# Refining a nanobody against the UPF0235 protein SAMN02745702_02688

The target, a Desulfovibrionaceae protein or possibly one domain of it: MPLPEYAKQHDSEHWTLDVWVQPGAKKSQVEGLHDGCLKIRLMAPAVENKANKALVAFIAKELSLKKNKVQIFRGEKNRRKTVMVEAGAEPSWPV

The starting nanobody, numbered sequentially along its chain: QVQLQESGGGLVQPGGSLRLSCAASGDFLRLPAVGWYRQAPGHQRELVAVKNVPDPDEYTESVKGRFTISRDNARKMVYLQMNSLKPEDTAVYYCNAKSRRLLDDGIKEYEYWGQGTQVTVSS

Computed backbone of the complex, before any changes:
């Protein structure tokens, strides 16, 4: 199966997701694609550190990974972010 | 908490080859940038090569086509294959790694260095 547009494998253990994050939602959920990114609404205030921590937790849960396997690699101050994940097998992509 | 230990340095004739190794302890997979710097006597420490994830690898211009960096995630190793060595490559070579952690007050960057291994290219 080809990878989703927002996902890329870099080596046997490293994958990235390009995400588009909208904080301030009533619940956290994947909302499809936006401009080639995985669109995520977060139930978190629009405060950089709180939104970023909520994003890491949400992605870890969505991909069934421990939180320490997920990191924001780029865009910590922007809605568009690159998230890196450590996984020995291809994650189960939400869309 | 990452510790880095280099090996593989030595004396080699011009045109020869060496392979440097860097053994990492700790959370190697969380290191998106691992690489090599070098310092000759009387000179500033300079980048030689960096193995990046997800970004492209970097090489200083003077080593392109001669040096190849690689990483082995399973063994927690970084390698520098040095071919067509020149006297100008003589230096102490240092393994380097960087990590990022999301803390309560933001993202913090950490940098780690090995102790260095001497490479001498001489007739």

The binder's CDR1 and CDR2 sit against target strands carrying His10, His14, Phe73, Arg74, Met84 and Glu86. CDR3 reaches the target's helical Asn49, Asn52 and Lys53, plus Glu76 in a loop. All structures and binding effects here are computed predictions, not measurements.

## Round 1: V53I

The binder's Val53, in CDR2, rests against the target's His10, His14 and Met84. Carrying V53I, the binder is predicted to attach more firmly, so this becomes the parent sequence.

Isoleucine keeps the same partners, and its extra carbon probably fills the space between them better. Nearby, the target's Met84 trades the binder's Pro54 for Pro32, and the binder's Asp55 leaves target Phe73.

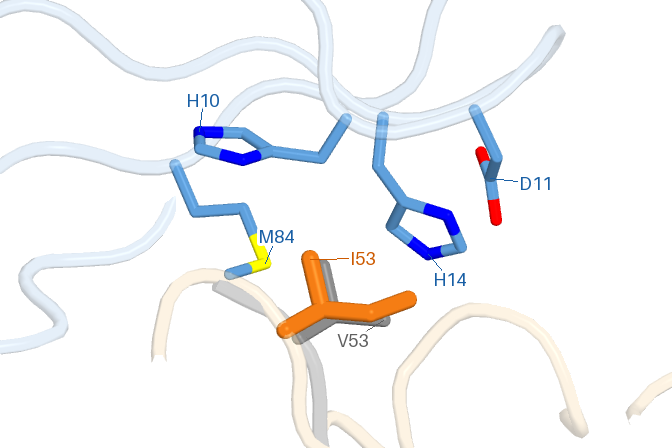
V53I beside target His10, Asp11, His14 and Met84, with the old side chain gray, the new one orange and target residues blue. These views use one predicted model apiece and draw its polar contacts as dashes; the text follows the consensus of the predictions, so the two can differ.

## Round 2: D104G

Asp104, in the binder's CDR3, forms a salt bridge with target Lys53 and a backbone hydrogen bond to target Asn49. With D104G, predicted binding deteriorates versus the parent sequence, which stays.

Glycine preserves the backbone bond but loses the salt bridge, while the binder's Arg100 settles against target Phe73. The missing charge may matter in this particular parent, though one comparison cannot establish a general need for it.

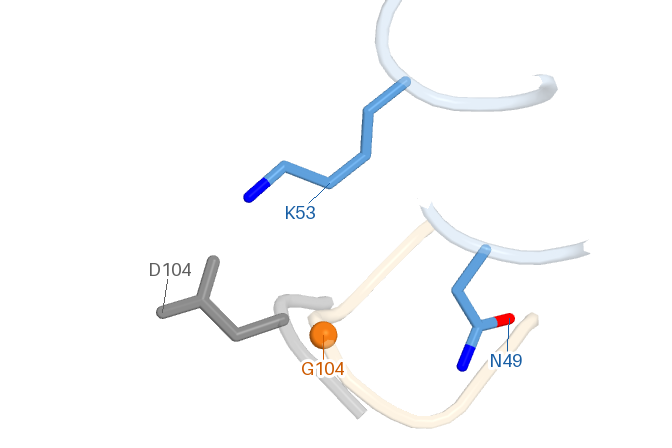
D104G with the target's Asn49 and Lys53.

## Round 3: P32Y

The binder's Pro32, in CDR1, touches the target's Phe73 and Met84. Judged against the parent sequence, the P32Y variant's modelled hold is firmer, and the replacement is carried forward.

Tyrosine gives up Met84 but stays on Phe73, where a broad aromatic ring plausibly makes a better partner. CDR3 adjusts too: binder Arg100 exchanges its salt bridge with target Glu76 for contact with Phe73, and the backbone of binder Ile107 hydrogen-bonds to Glu76.

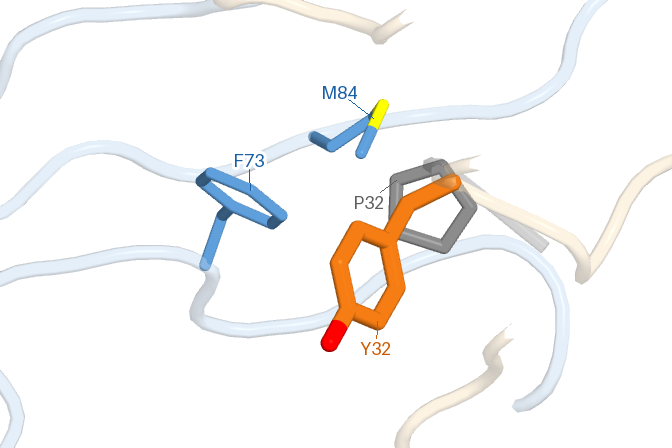
P32Y with the target's Phe73 and Met84.

## Round 4: L102F

Leu102, in the binder's CDR3, lies against the target's helix at Asn52 and Lys53. The L102F variant roughly ties with the parent sequence on predicted affinity and is not kept.

Phenylalanine additionally reaches target Val56, but binder Ile107 loses its backbone bond to target Glu76. The two changes may cancel, or the helix may offer little reward for extra bulk.

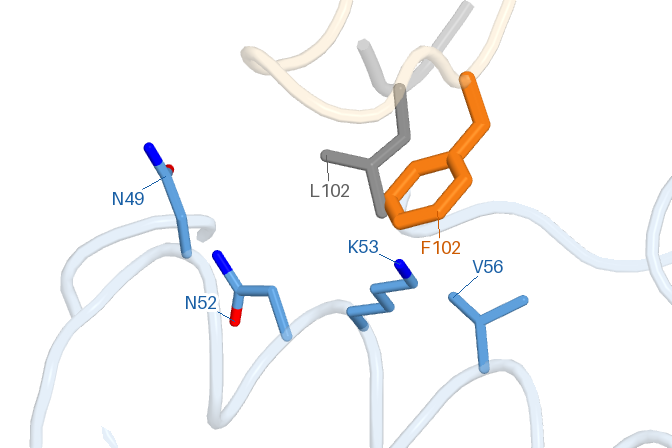
L102F with the target's Asn49, Asn52, Lys53 and Val56.

## Round 5: E111D

The binder's Glu111, late in CDR3, has no lasting contact with the target. Carrying E111D, the binder is expected to attach about as firmly as before, so the parent sequence stands.

Aspartate finds no partner either. Shortening a side chain away from the interface, with its charge intact, presumably changes little.

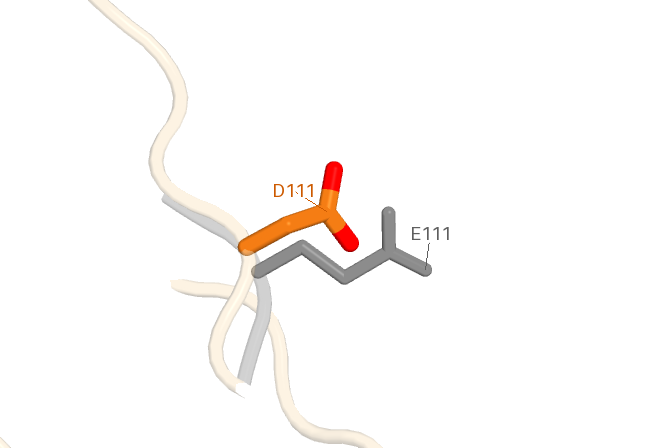
E111D, with no target residue near enough to draw.

## Round 6: I107R

The binder's Ile107, in CDR3, leans on target Ile72 and Glu76 and bonds to the latter through its backbone. With I107R, computed binding holds steady, and the parent sequence is retained.

Arginine forms a salt bridge with Glu76 and a hydrogen bond to the backbone of target Phe73. These displace the old contacts, probably an even trade given the cost of stripping water from charged groups. Binder Leu29 also slips off target Glu86.

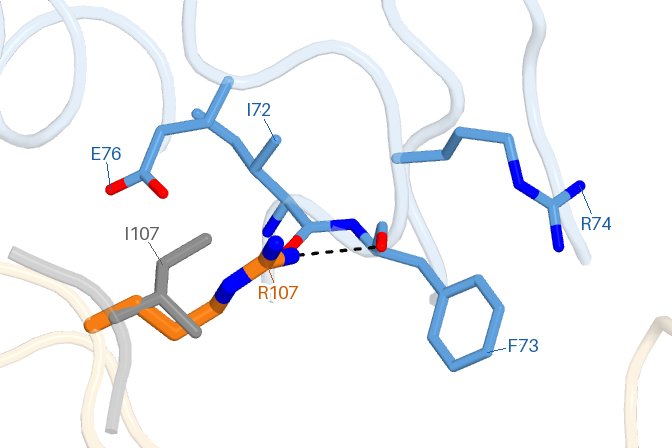
I107R with the target's Ile72, Phe73, Arg74 and Glu76.

## Round 7: L29F

Leu29, in the binder's CDR1, nestles among target Glu13, His14 and Glu86, with a backbone hydrogen bond to His14. The L29F variant's predicted hold is far looser than that of the parent sequence, and it is discarded.

Phenylalanine keeps His14 and Glu86 but loses Glu13. The binder also loses Arg30's salt bridge to Glu86 and framework Asn73's hydrogen bond to Glu13. The rigid ring likely fits poorly and disturbs these polar neighbors.

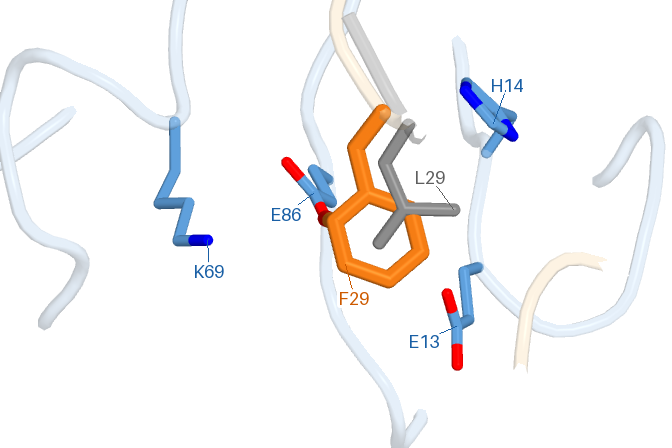
L29F with the target's Glu13, His14, Lys69 and Glu86.

## Round 8: D104G

This replacement returns on a parent sequence that now includes Tyr32, with binder Asp104 still engaging target Lys53 and Asn49. The variant about ties on predicted affinity and is not adopted.

Again the salt bridge goes and the backbone bond survives. The contacts do not explain the difference from round 2, but the bridge appears dispensable in this setting.

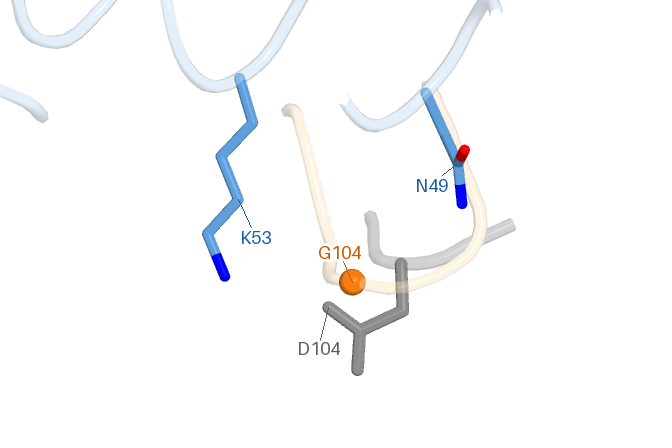
D104G on the Tyr32 parent, with the target's Asn49 and Lys53.

## Round 9: L103Q

The binder's Leu103, in CDR3, only grazes target Lys53. Carrying L103Q, the binder is predicted to attach with much the same firmness, leaving the parent sequence unchanged.

Glutamine is just as peripheral, though binder Gly106 gains a backbone bond to target Asn49. With so little contact, side-chain polarity here probably hardly matters.

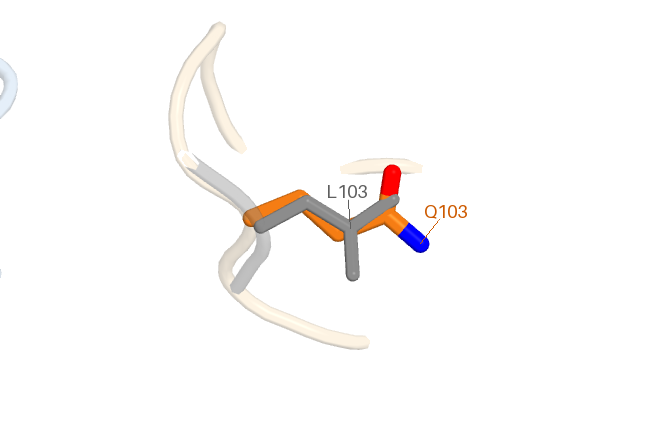
L103Q, with no target residue within drawing range.

## Round 10: G106N

Gly106, in the binder's CDR3, brushes target Asn49 and Glu76. With G106N, modelled binding stays level with the parent sequence, which remains in place.

Asparagine only skims target Lys77, but the loop's contacts are reshuffled. Binder Leu102 and Asp104 release target Lys53, and binder Ile107 leaves target Ile72. In exchange, Leu102 meets target Glu76, while binder Asp105 touches Asn49 and bonds to Lys77 through its own backbone. CDR3 seems to have comparably good alternative arrangements.

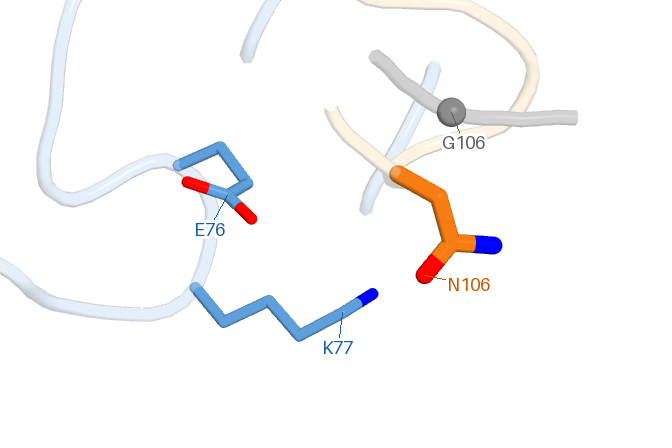
G106N with the target's Glu76 and Lys77, the old binder overlaid on the new pose.

## Round 11: P54A

The binder's Pro54, in CDR2, sits against target His10, Thr16 and Phe73. The P54A variant's predicted hold is firmer than that of the parent sequence, so it takes over.

Alanine keeps His10 and Phe73 but drops Thr16, and neighboring binder Ile53 gains a backbone hydrogen bond to His10. Removing proline's ring may free the backbone to make that bond. This apparently outweighs the losses, which include binder Ile107's backbone bond to target Glu76.

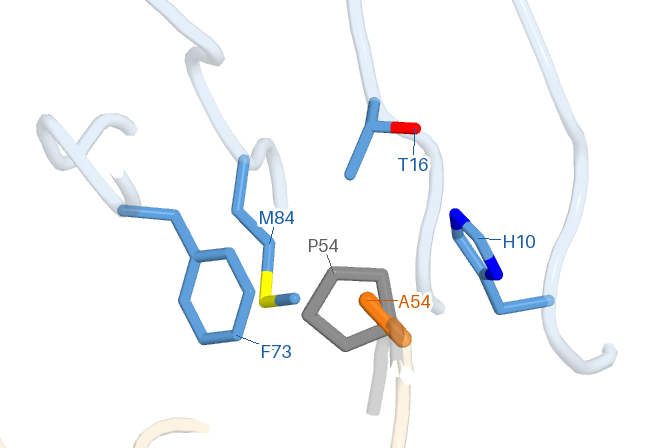
P54A with the target's His10, Thr16, Phe73 and Met84.

## Round 12: D104S

In the new parent sequence, binder Asp104 still pairs with target Lys53 and bonds to target Asn49. The D104S variant draws about even on computed affinity and is set aside.

Serine, like glycine, retains only the backbone bond to Asn49. That supports the reading that the charge is optional in these later parents.

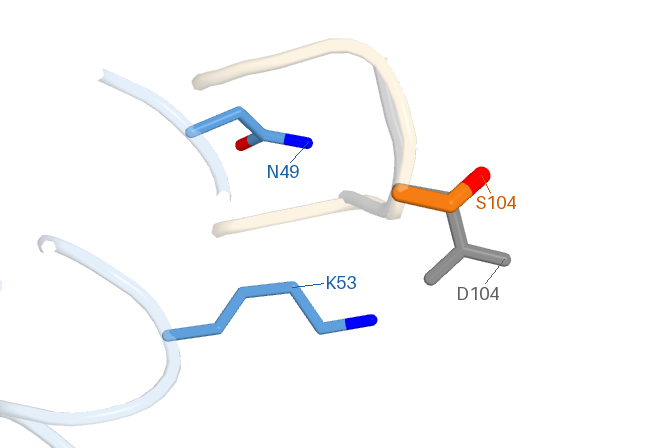
D104S with the target's Asn49 and Lys53.

## Round 13: D55S

The binder's Asp55, in CDR2, forms a salt bridge with target Arg74. Carrying D55S, the binder is expected to attach less firmly, so the parent sequence keeps aspartate.

Serine, short and uncharged, makes no persistent target contact. The lost charge pair is the likely cost.

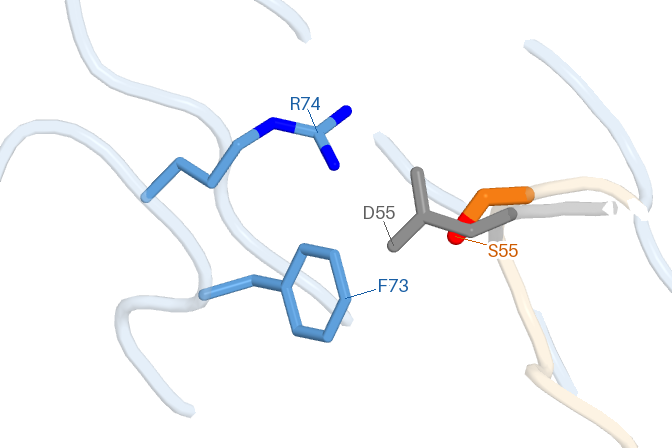
D55S with the target's Phe73 and Arg74.

## Round 14: I107L

Binder Ile107 now rests on target Ile72 and Glu76 without a hydrogen bond. With I107L, predicted binding is essentially unchanged, and so is the parent sequence.

Leucine loses Ile72, stays against Glu76 and restores the backbone bond to it. As with arginine, one set of contacts seems to substitute for another.

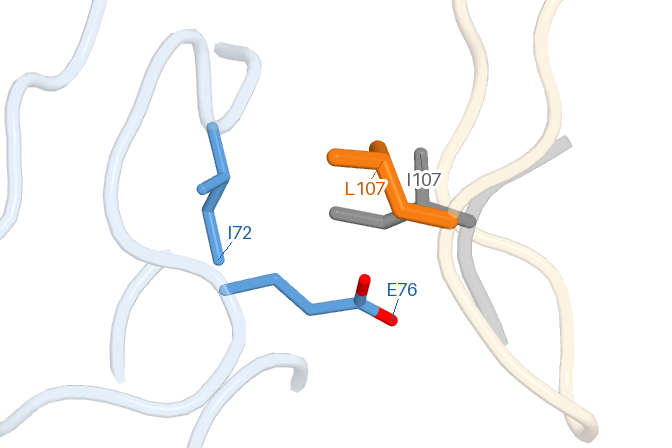
I107L with the target's Ile72 and Glu76.

## Round 15: D55V

This replacement puts a nonpolar side chain where binder Asp55 pairs with target Arg74. The D55V variant's modelled hold is looser than that of the parent sequence, and it is dropped.

Valine touches target Phe73 but cannot pair with Arg74. The added hydrophobic contact apparently does not repay the lost salt bridge.

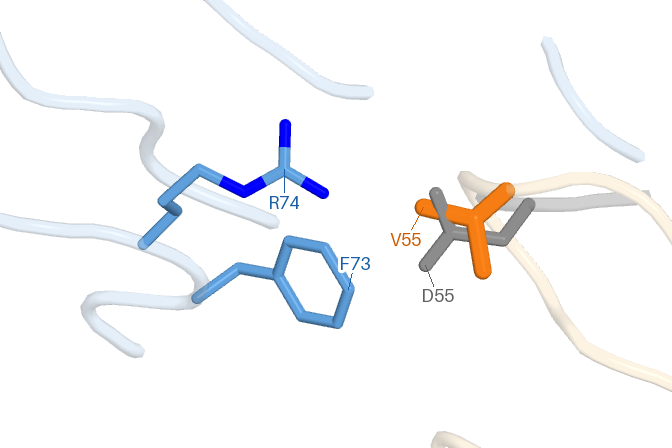
D55V with the target's Phe73 and Arg74.

## Round 16: D55N

Asparagine resembles binder Asp55 in shape but presents a neutral amide to target Arg74. Against the parent sequence, the D55N variant loses on predicted affinity and is not retained.

It still hydrogen-bonds to Arg74, which makes it the cleanest test of this position. Together with serine and valine, it suggests that the negative charge itself matters.

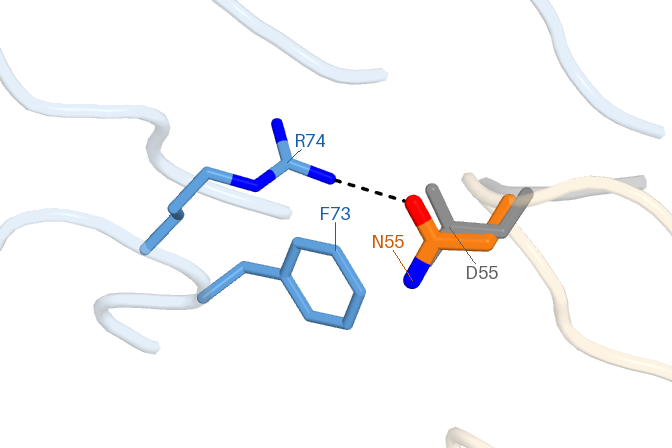
D55N with the target's Phe73 and Arg74.

## The resulting design and what the target wants

The best design combines V53I, P32Y and P54A, has a confidently modelled interface, and is predicted to bind far better than the start: QVQLQESGGGLVQPGGSLRLSCAASGDFLRLYAVGWYRQAPGHQRELVAVKNIADPDEYTESVKGRFTISRDNARKMVYLQMNSLKPEDTAVYYCNAKSRRLLDDGIKEYEYWGQGTQVTVSS

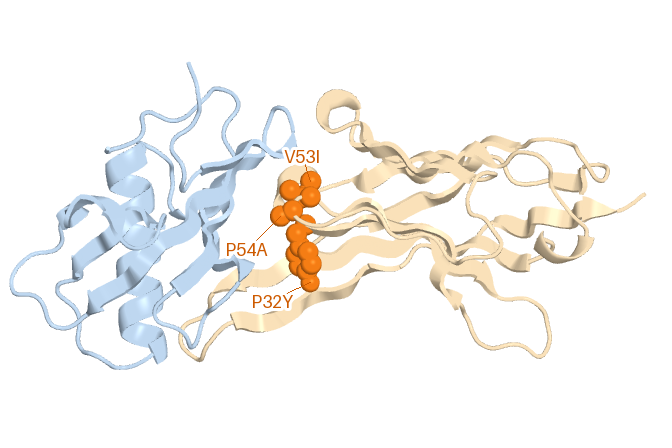
The whole final complex, target pale blue and binder pale orange, with side chains that differ from the start as orange spheres.

The predictions favor a close fit on the target's strands. That means isoleucine at binder position 53 against His10, His14 and Met84, tyrosine at 32 against Phe73, and alanine at 54, where proline may restrain the backbone. They also favor aspartate at binder position 55, opposite target Arg74, and leucine at 29, beside target Glu13, His14 and Glu86.

CDR3 looks more permissive. Its backbone bonds to target Asn49 and its side chains cover the helix and Glu76, but no replacement tried there improves predicted binding. Keeping binder Asp104 is the cautious choice, since removing it hurts in one parent and is neutral in later ones.

Above all, the predictions argue against phenylalanine at binder position 29, and after that against a neutral residue at 55.